The binder covered a patch of a bacterial NUDIX hydrolase made largely of loops, with a few strand and helix residues, where aromatic side chains lay among charged ones. All structures and binding outcomes here were computed, and none was measured in an experiment.

Target sequence: MSDEHPRVTWDGKAISPDPPFGATVVVFRRQPALSILLLHRAHHGAEYEGDWAWTPPAGARQPGEAVADAAERELYEEAGLRVPITACAASATEWAVFLAEVGDREMIRLIDPEHDRFAWVSPGEALRRVAPEVARETLAKALACIDATMKESE

Starting design, a 94-residue minibinder: NEVEEINEEITSEEDVRRVIRIIERAIREGNEDQLERIIDVLERNLSPRLARLVQFFMMIRPPPTPEQALNQLYNILRIILDMLRREREERRRQ

Backbone model:
């Protein structure tokens, strides 16, 4: 019986009643240069560049779903990736943040029509494209996690 | 008018409950014009924490119509209300 949880979204989807309510996965690669994966949302059309147009993969946690499982599911559904993820210390109680490092051989596939294109961008460009401020703050914290990881490996 | 009377930060259970009641009335009366006013009030007055949640959920499943937006916003605020209740209960145990 899959409908024991209240339908939350306009299209009838349930969301976890307990935090974290969702997850973001900041996907990065180190070669040829440090780059961040951003996905473009189709909802306002291909030319839209305003708030929420560009974000990392992200989505809501289903009832009863572990938050790491939600992150992996969303990463696959939105970017076609099945790669290890690591929790970012910058996660908030209400919304979790994960990192996923990929190599230059990994291909991005936009399986879900919610997104119509993607881009690999520098961290600085990612901070310029991501809006509004709350989304940018989440990205900035994830970038600090990535930077700390790079320092540890050197 | 109820919407316009909200001019302080929305942070507590009681604040969220008041907004929920306004949305319930708008849904019951079929008054989709209230949606724009409710969103304006929320943008101005939700605490940053609560604003982040509302904005995110509305954007990852954007409703096509004002009626669907009111219903989705209602359900999201119910989740937030339950979160705040649980936090209050945890504080009482400490």
């Amino acid at each position: 019986m899959s409908d024991e949880h209240p339908r939350v979204t306009w299209d009838g989807k349930a969301i976890s009643p307990d935090p974290p309510f969702g997850a973001t996965v900041v996907v990065f690669r180190r070669q040829p240069a440090l780059s961040i994966l951003l996905l473009h949302r189709a909802h306002h059309g291909a030319e839209y560049e305003g708030d929420w147009a560009w974000t990392p993969p992200a989505g809501a946690r289903q009832p009863g779903e572990a938050v790491a499982d939600a992150a992996e599911r969303e990463l696959y559904e939105e970017a076609g990736l099945r790669v290890p993820i690591t929790a970012c210390a910058a996660s908030a109680t209400e919304w979790a943040v994960f990192l996923a490092e990929v190599g230059d051989r990994e291909m991005i596939r936009l399986i879900d029509p919610e997104h119509d294109r993607f881009a690999w961008v520098s961290p600085g460009e990612a901070l310029r494209r991501v809006a509004p401020e709350v989304a940018r703050e989440t990205l900035a914290k994830a970038l600090a996690c990535i930077d700390a990881t790079m320092k540890e490996s050197e | 008018n109820e919407v316009e009377e909200i001019n302080e930060e929305i942070t507590s259970e009681e604040d969220v409950r008041r907004v929920i009641r306004i949305i319930e009335r708008a849904i019951r009366e079929g008054n989709e014009d209230q949606l724009e006013r409710i969103i304006d009030v929320l943008e101005r007055n939700l605490s940053p924490r609560l604003a982040r949640l509302v904005q995110f959920f509305m954007m990852i499943r954007p409703p096509p119509t004002p009626e669907q937006a009111l219903n989705q916003l209602y359900n999201i605020l119910r989740i937030i209300l339950d979160m705040l209740r649980r936090e209050r209960e945890e504080r009482r145990r400490q």

The binder met the target through helix 3, helix 4 and the loop joining them. Each candidate was made from, and compared with, the baseline, meaning the best design up to that point. Mutations always refer to the binder.

## Candidate 1: P63V

P63, in the binder's loop, rested against target W10. With valine there, computed binding went down sharply. V63 still reached W10, but binder P62, P64 and Q68 lost their contacts with it. Proline's ring restricts the backbone and probably held the loop in shape.

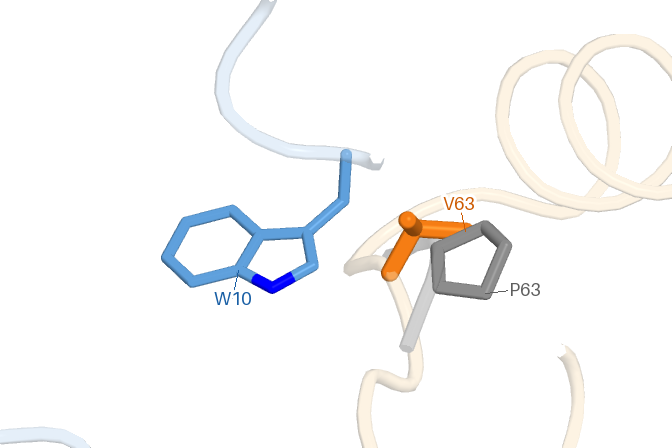
P63V beside target W10, with the old side chain in gray, the new one in orange and target residues in blue. Here and below, any dashes link polar atoms that lie close in one sampled model; only those that persist from model to model count as bonds in the text.

## Candidate 2: L53D

L53 in helix 3 lay against target F21 and E94. The aspartate candidate ranked far lower. D53 put a negative charge near target E94, the binder shifted, and its R49 lost a salt bridge to that glutamate. Charge repulsion and lost hydrophobic contact were the likely costs.

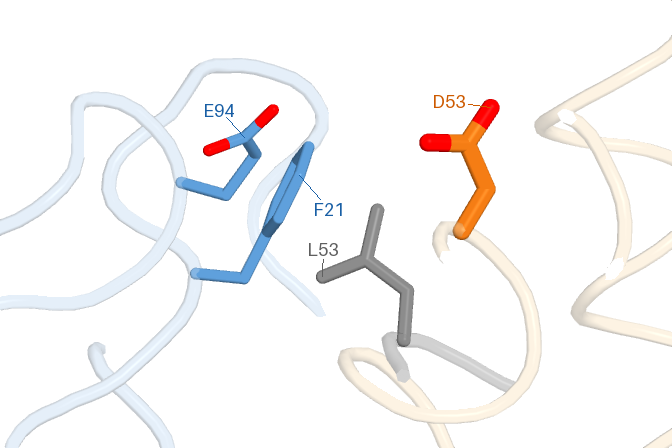
L53D with target F21 and E94.

## Candidate 3: R49K/F56V/P64V

In helix 3, R49 formed a salt bridge with target E94 and F56 touched target W52 and W95, while loop residue P64 touched target W10. The combination scored below the baseline. In the altered pose, K49 had no lasting contact, V56 lay against target E94 and W95, and V64 moved to target H43 and H44. Losing the salt bridge or the aromatic ring may have hurt, but neither was tested alone here.

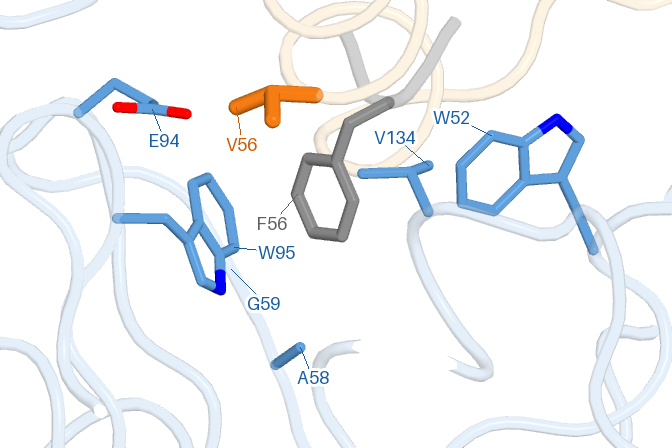
F56V with target W52, A58, G59, E94, W95 and V134.

## Candidate 4: P63L

Leucine replaced the loop proline that sat against target W10. This was predicted to destabilize the complex greatly. L63 only grazed target H43 and H44, and binder R61 lost its backbone hydrogen bond to W10. As with valine, a hydrophobic side chain apparently could not substitute for proline's rigidity.

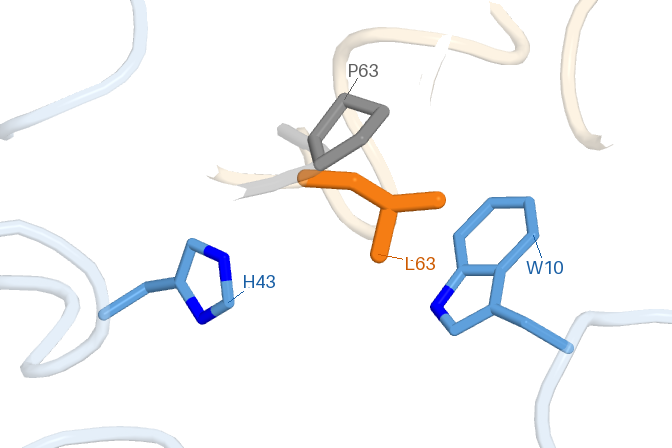
P63L with target W10 and H43, the old binder overlaid on the new pose.

## Candidate 5: E43L

E43 in binder helix 2 had no consistent contact with the target. Computed binding went up with leucine, and E43L entered the baseline. L43 made no lasting contact either, although binder R52 and L53 now reached target W95 and a few other contacts disappeared. The effect was presumably indirect, and the contacts did not explain it.

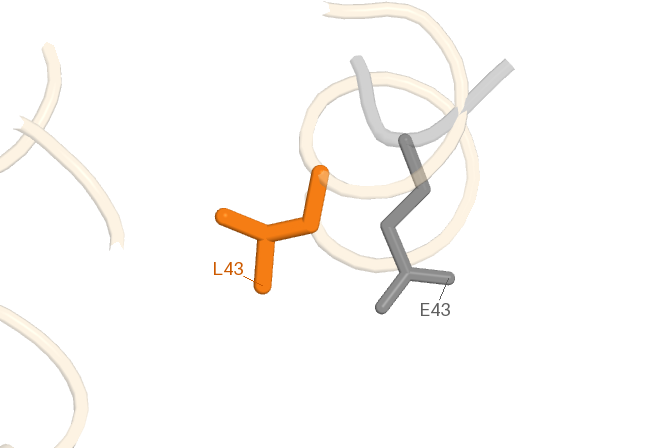
E43L, with no target residue near enough to draw.

## Candidate 6: R61K/P62L/R78Q

Loop residue R61 had a backbone hydrogen bond to target W10 and a salt bridge to target D11. P62 touched target H43, and R78 in helix 4 had no regular partner. The calculation strongly disfavored this set. K61 paired with target D11 and E114, L62 reached target R41, H44 and W52, and Q78 hydrogen-bonded to target H5. The binder moved and its R52 lost target W95 and T138, which may have outweighed those gains.

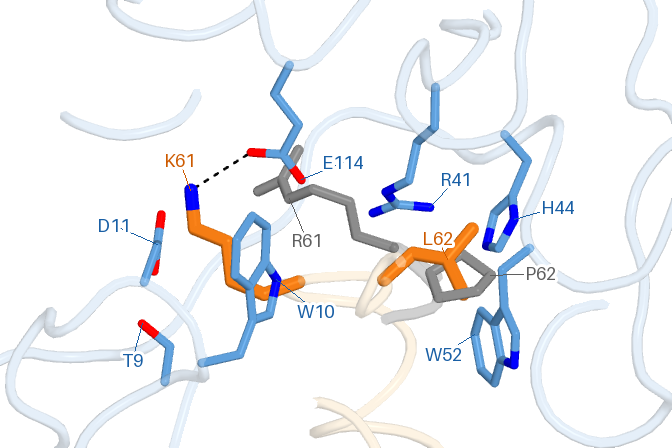
R61K/P62L with target T9, W10, D11, R41, H44, W52 and E114, the old binder overlaid on the new pose.

## Candidate 7: R61M

Methionine replaced the loop arginine that paired with target D11. The candidate scored far below the baseline. M61 kept the backbone hydrogen bond to target W10 and lay along T9 to D11, but the salt bridge was gone and the pose changed. Positive charge seemed to matter more than side-chain length.

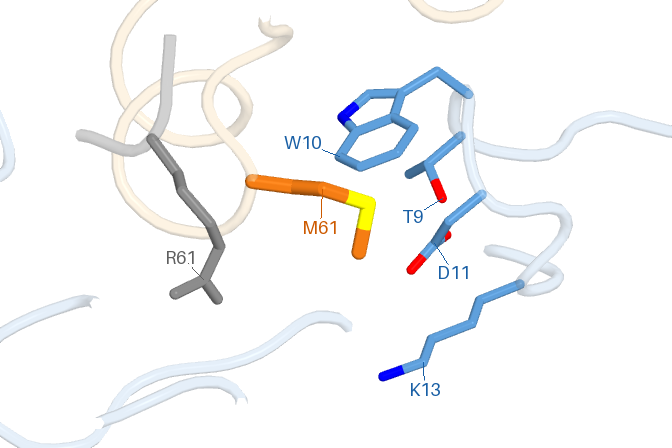
R61M with target T9, W10, D11 and K13, the old binder overlaid on the new pose.

## Candidate 8: P62L

Loop residue P62, which touched target H43, was mutated alone. The result ranked lower. L62 reached target R41, H44 and W52 and made a backbone hydrogen bond to W10, but the binder was displaced and its R52 again lost target W95 and T138. In this background, the larger side chain seemed to fit only by disturbing helix 3.

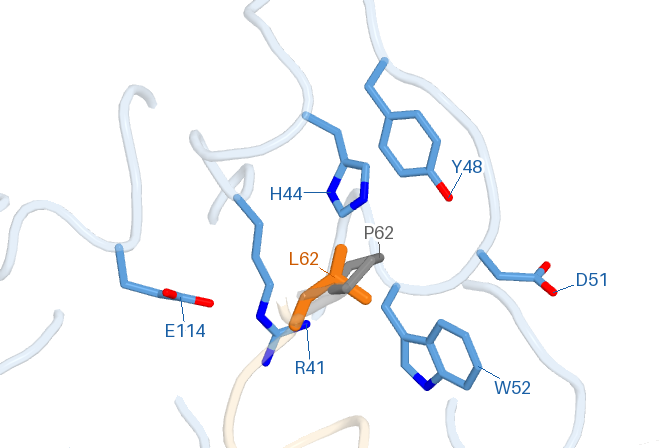
P62L with target R41, H44, Y48, D51, W52 and E114, the old binder overlaid on the new pose.

## Candidate 9: M83E

M83 in helix 4 contacted target P19, F21 and E94. Computed binding went down with glutamate. E83 retained only P19, and a carboxylate was probably a poor match for a spot between an aromatic ring and another acid.

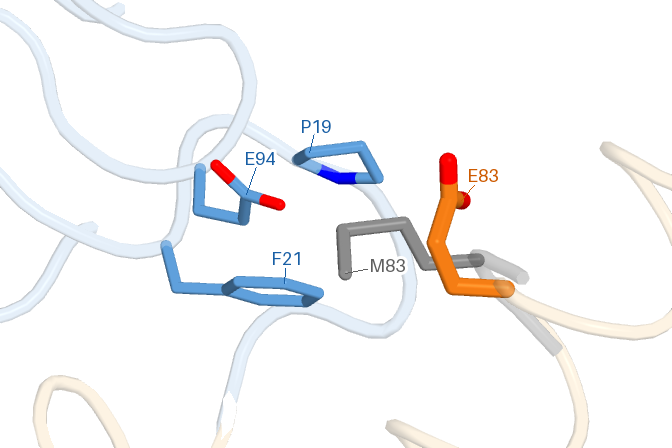
M83E with target P19, F21 and E94.

## Candidate 10: R61K/P62L/Y74V

Loop residues R61 and P62 engaged target W10, D11 and H43, whereas Y74 in helix 4 had no persistent contact. The three mutations were predicted to destabilize the complex. K61 bridged to target D11 and E114, L62 met target R41, H44 and W52, and V74 stayed off the interface. The binder moved and its R49 lost target E94. P62L alone had fared similarly, so it may have accounted for the drop.

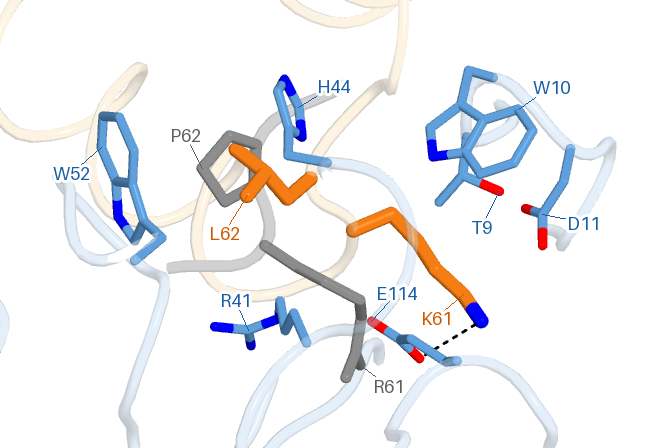
R61K/P62L with target T9, W10, D11, R41, H44, W52 and E114, the old binder overlaid on the new pose.

## Candidate 11: F57L/I60V/P64R

In helix 3, F57 touched target I15, A60 and W95, and I60 touched target R41. Loop residue P64 lay against target W10. The calculation favored the trio, which was carried into the baseline. L57 contacted target I15, F21 and W95, V60 sat against target G59 and A60, and R64 brushed target W10 and H43. Binder Q55 and F56 also gained target V134. Smaller hydrophobic side chains may have seated the helix better, though no single mutation could be credited.

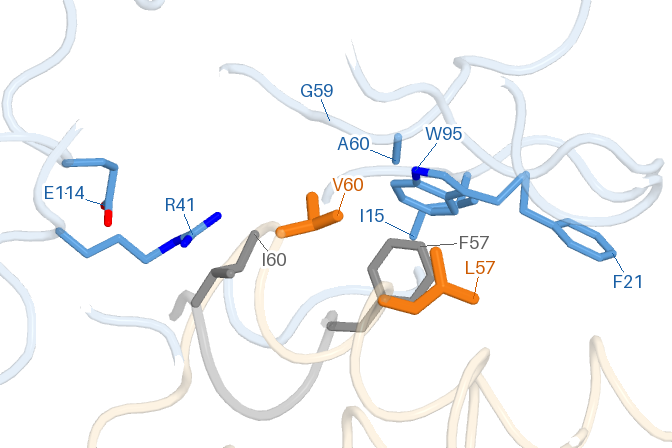
F57L/I60V with target I15, F21, R41, G59, A60, W95 and E114.

## Candidate 12: R61L

R61 lay along target T9 and D11, with its salt bridge to D11 and backbone hydrogen bond to W10. Leucine sent computed binding down steeply. Like methionine, it kept the hydrogen bond and close contact but lacked the charge, again implicating the salt bridge.

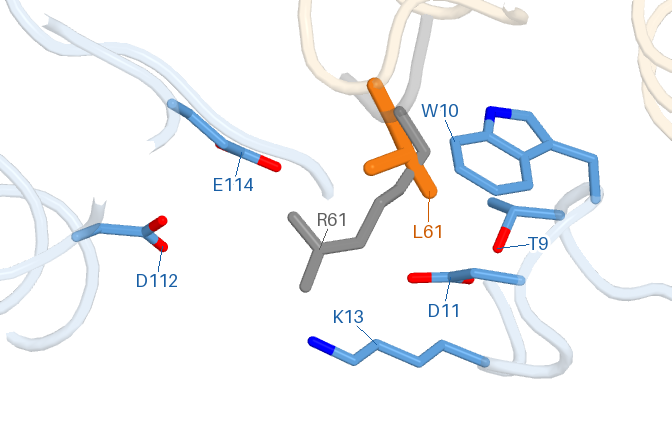
R61L with target T9, W10, D11, K13, D112 and E114.

## Candidate 13: R49I

R49 in helix 3 was paired with target E94. The isoleucine candidate scored below the baseline. I49 hardly reached E94 and no other contact changed, making the lost salt bridge the likely cause.

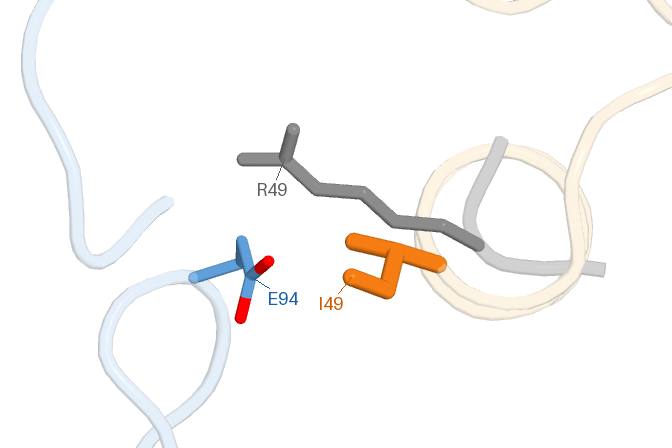
R49I with target E94.

## Candidate 14: L57Y

L57 in helix 3 sat among target I15, F21 and W95. Tyrosine was heavily disfavored by the calculation. Y57 kept I15 and F21 but not W95, and binder F56 lost target W52. Phenylalanine had occupied this position earlier, so the polar hydroxyl and its added length were perhaps more troublesome than the ring.

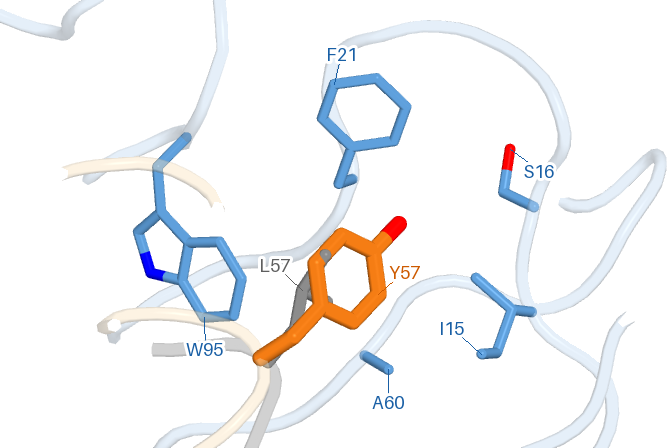
L57Y with target I15, S16, F21, A60 and W95.

## Candidate 15: E36Y

E36 in helix 2 had no stable partner on the target. With tyrosine, the candidate ranked about level, and the baseline was kept. Y36 also stayed clear of the target, which probably explained the indifference.

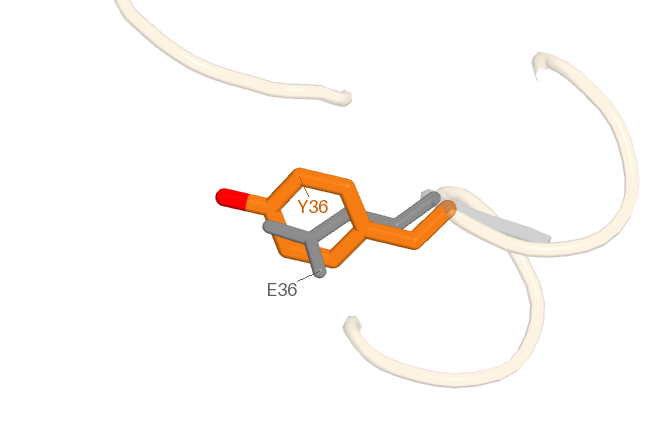
E36Y, with no target residue within drawing range.

## Candidate 16: P62L

P62 now touched target H43 and had a backbone hydrogen bond to target W10. This time leucine was predicted to stabilize the complex, and it joined the baseline. L62 kept both interactions and added target W52 without displacing the binder, while binder R64 hydrogen-bonded to the backbone of target H43. Binder L57 did lose target F21 and W95. Since candidate 8, the baseline had acquired F57L/I60V/P64R, which presumably let the loop accommodate leucine.

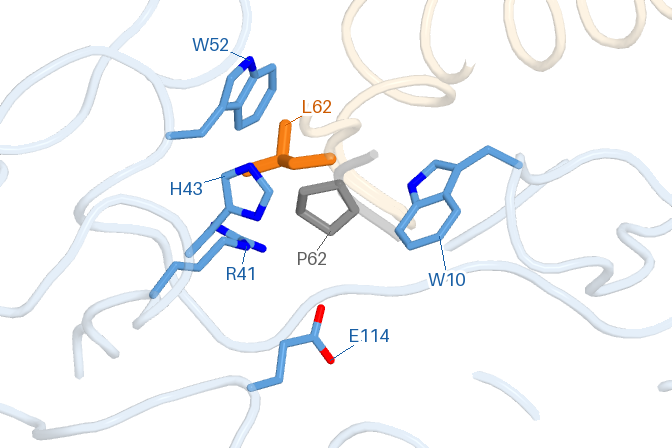
P62L with target W10, R41, H43, W52 and E114.

## Candidate 17: R61K

R61 formed salt bridges with target D11 and E114 and lay near target K13. Lysine left computed binding essentially unchanged and was not adopted. K61 lost the E114 pairing but kept the D11 bridge and the backbone hydrogen bond to target W10, suggesting that either basic residue could serve.

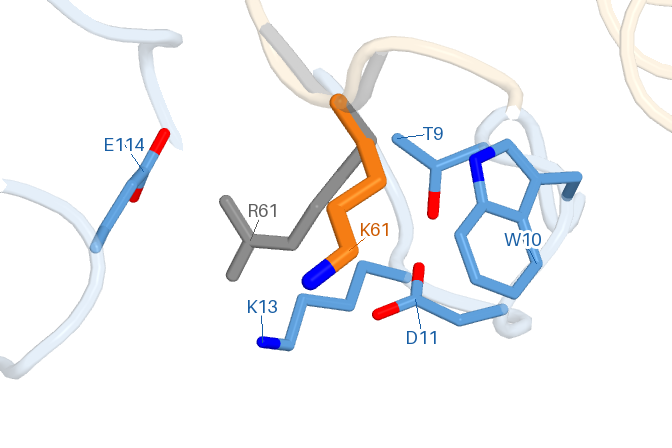
R61K with target T9, W10, D11, K13 and E114.

## The best design and the target's preferences

Candidate 16 was the best overall. It carried E43L/F57L/I60V/L62 in place of P62/P64R and ranked far higher than the start, with a confidently predicted interface.

Final sequence: NEVEEINEEITSEEDVRRVIRIIERAIREGNEDQLERIIDVLLRNLSPRLARLVQFLMMVRLPRTPEQALNQLYNILRIILDMLRREREERRRQ

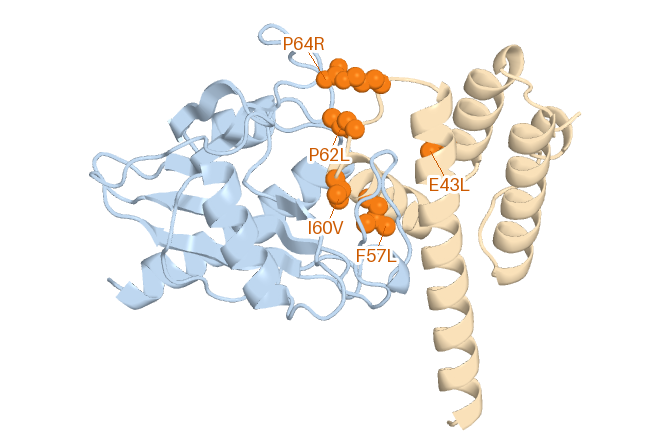
The final complex, with the target in pale blue, the binder in pale orange and side chains that differ from the start as orange spheres.

The predictions favored a hydrophobic face on helix 3, with L53, F56, L57 and V60 covering target F21, W52, W95, I15 and A60, supported by M83 of helix 4 against F21. They also favored positive charge on either side: arginine at binder position 49 for target E94, and arginine or lysine at 61 for target D11. Binder Q72, N75 and R86 hydrogen-bonded to the target backbone but were never varied.

In the binder's loop, the calculation preferred proline at 63, and leucine at 62 only once F57L/I60V/P64R was present. Away from the interface, it preferred leucine to glutamate at 43. The binder changes it argued against were acids at 53 or 83 near target E94, tyrosine at 57, valine or leucine at 63, and uncharged side chains at 49 or 61.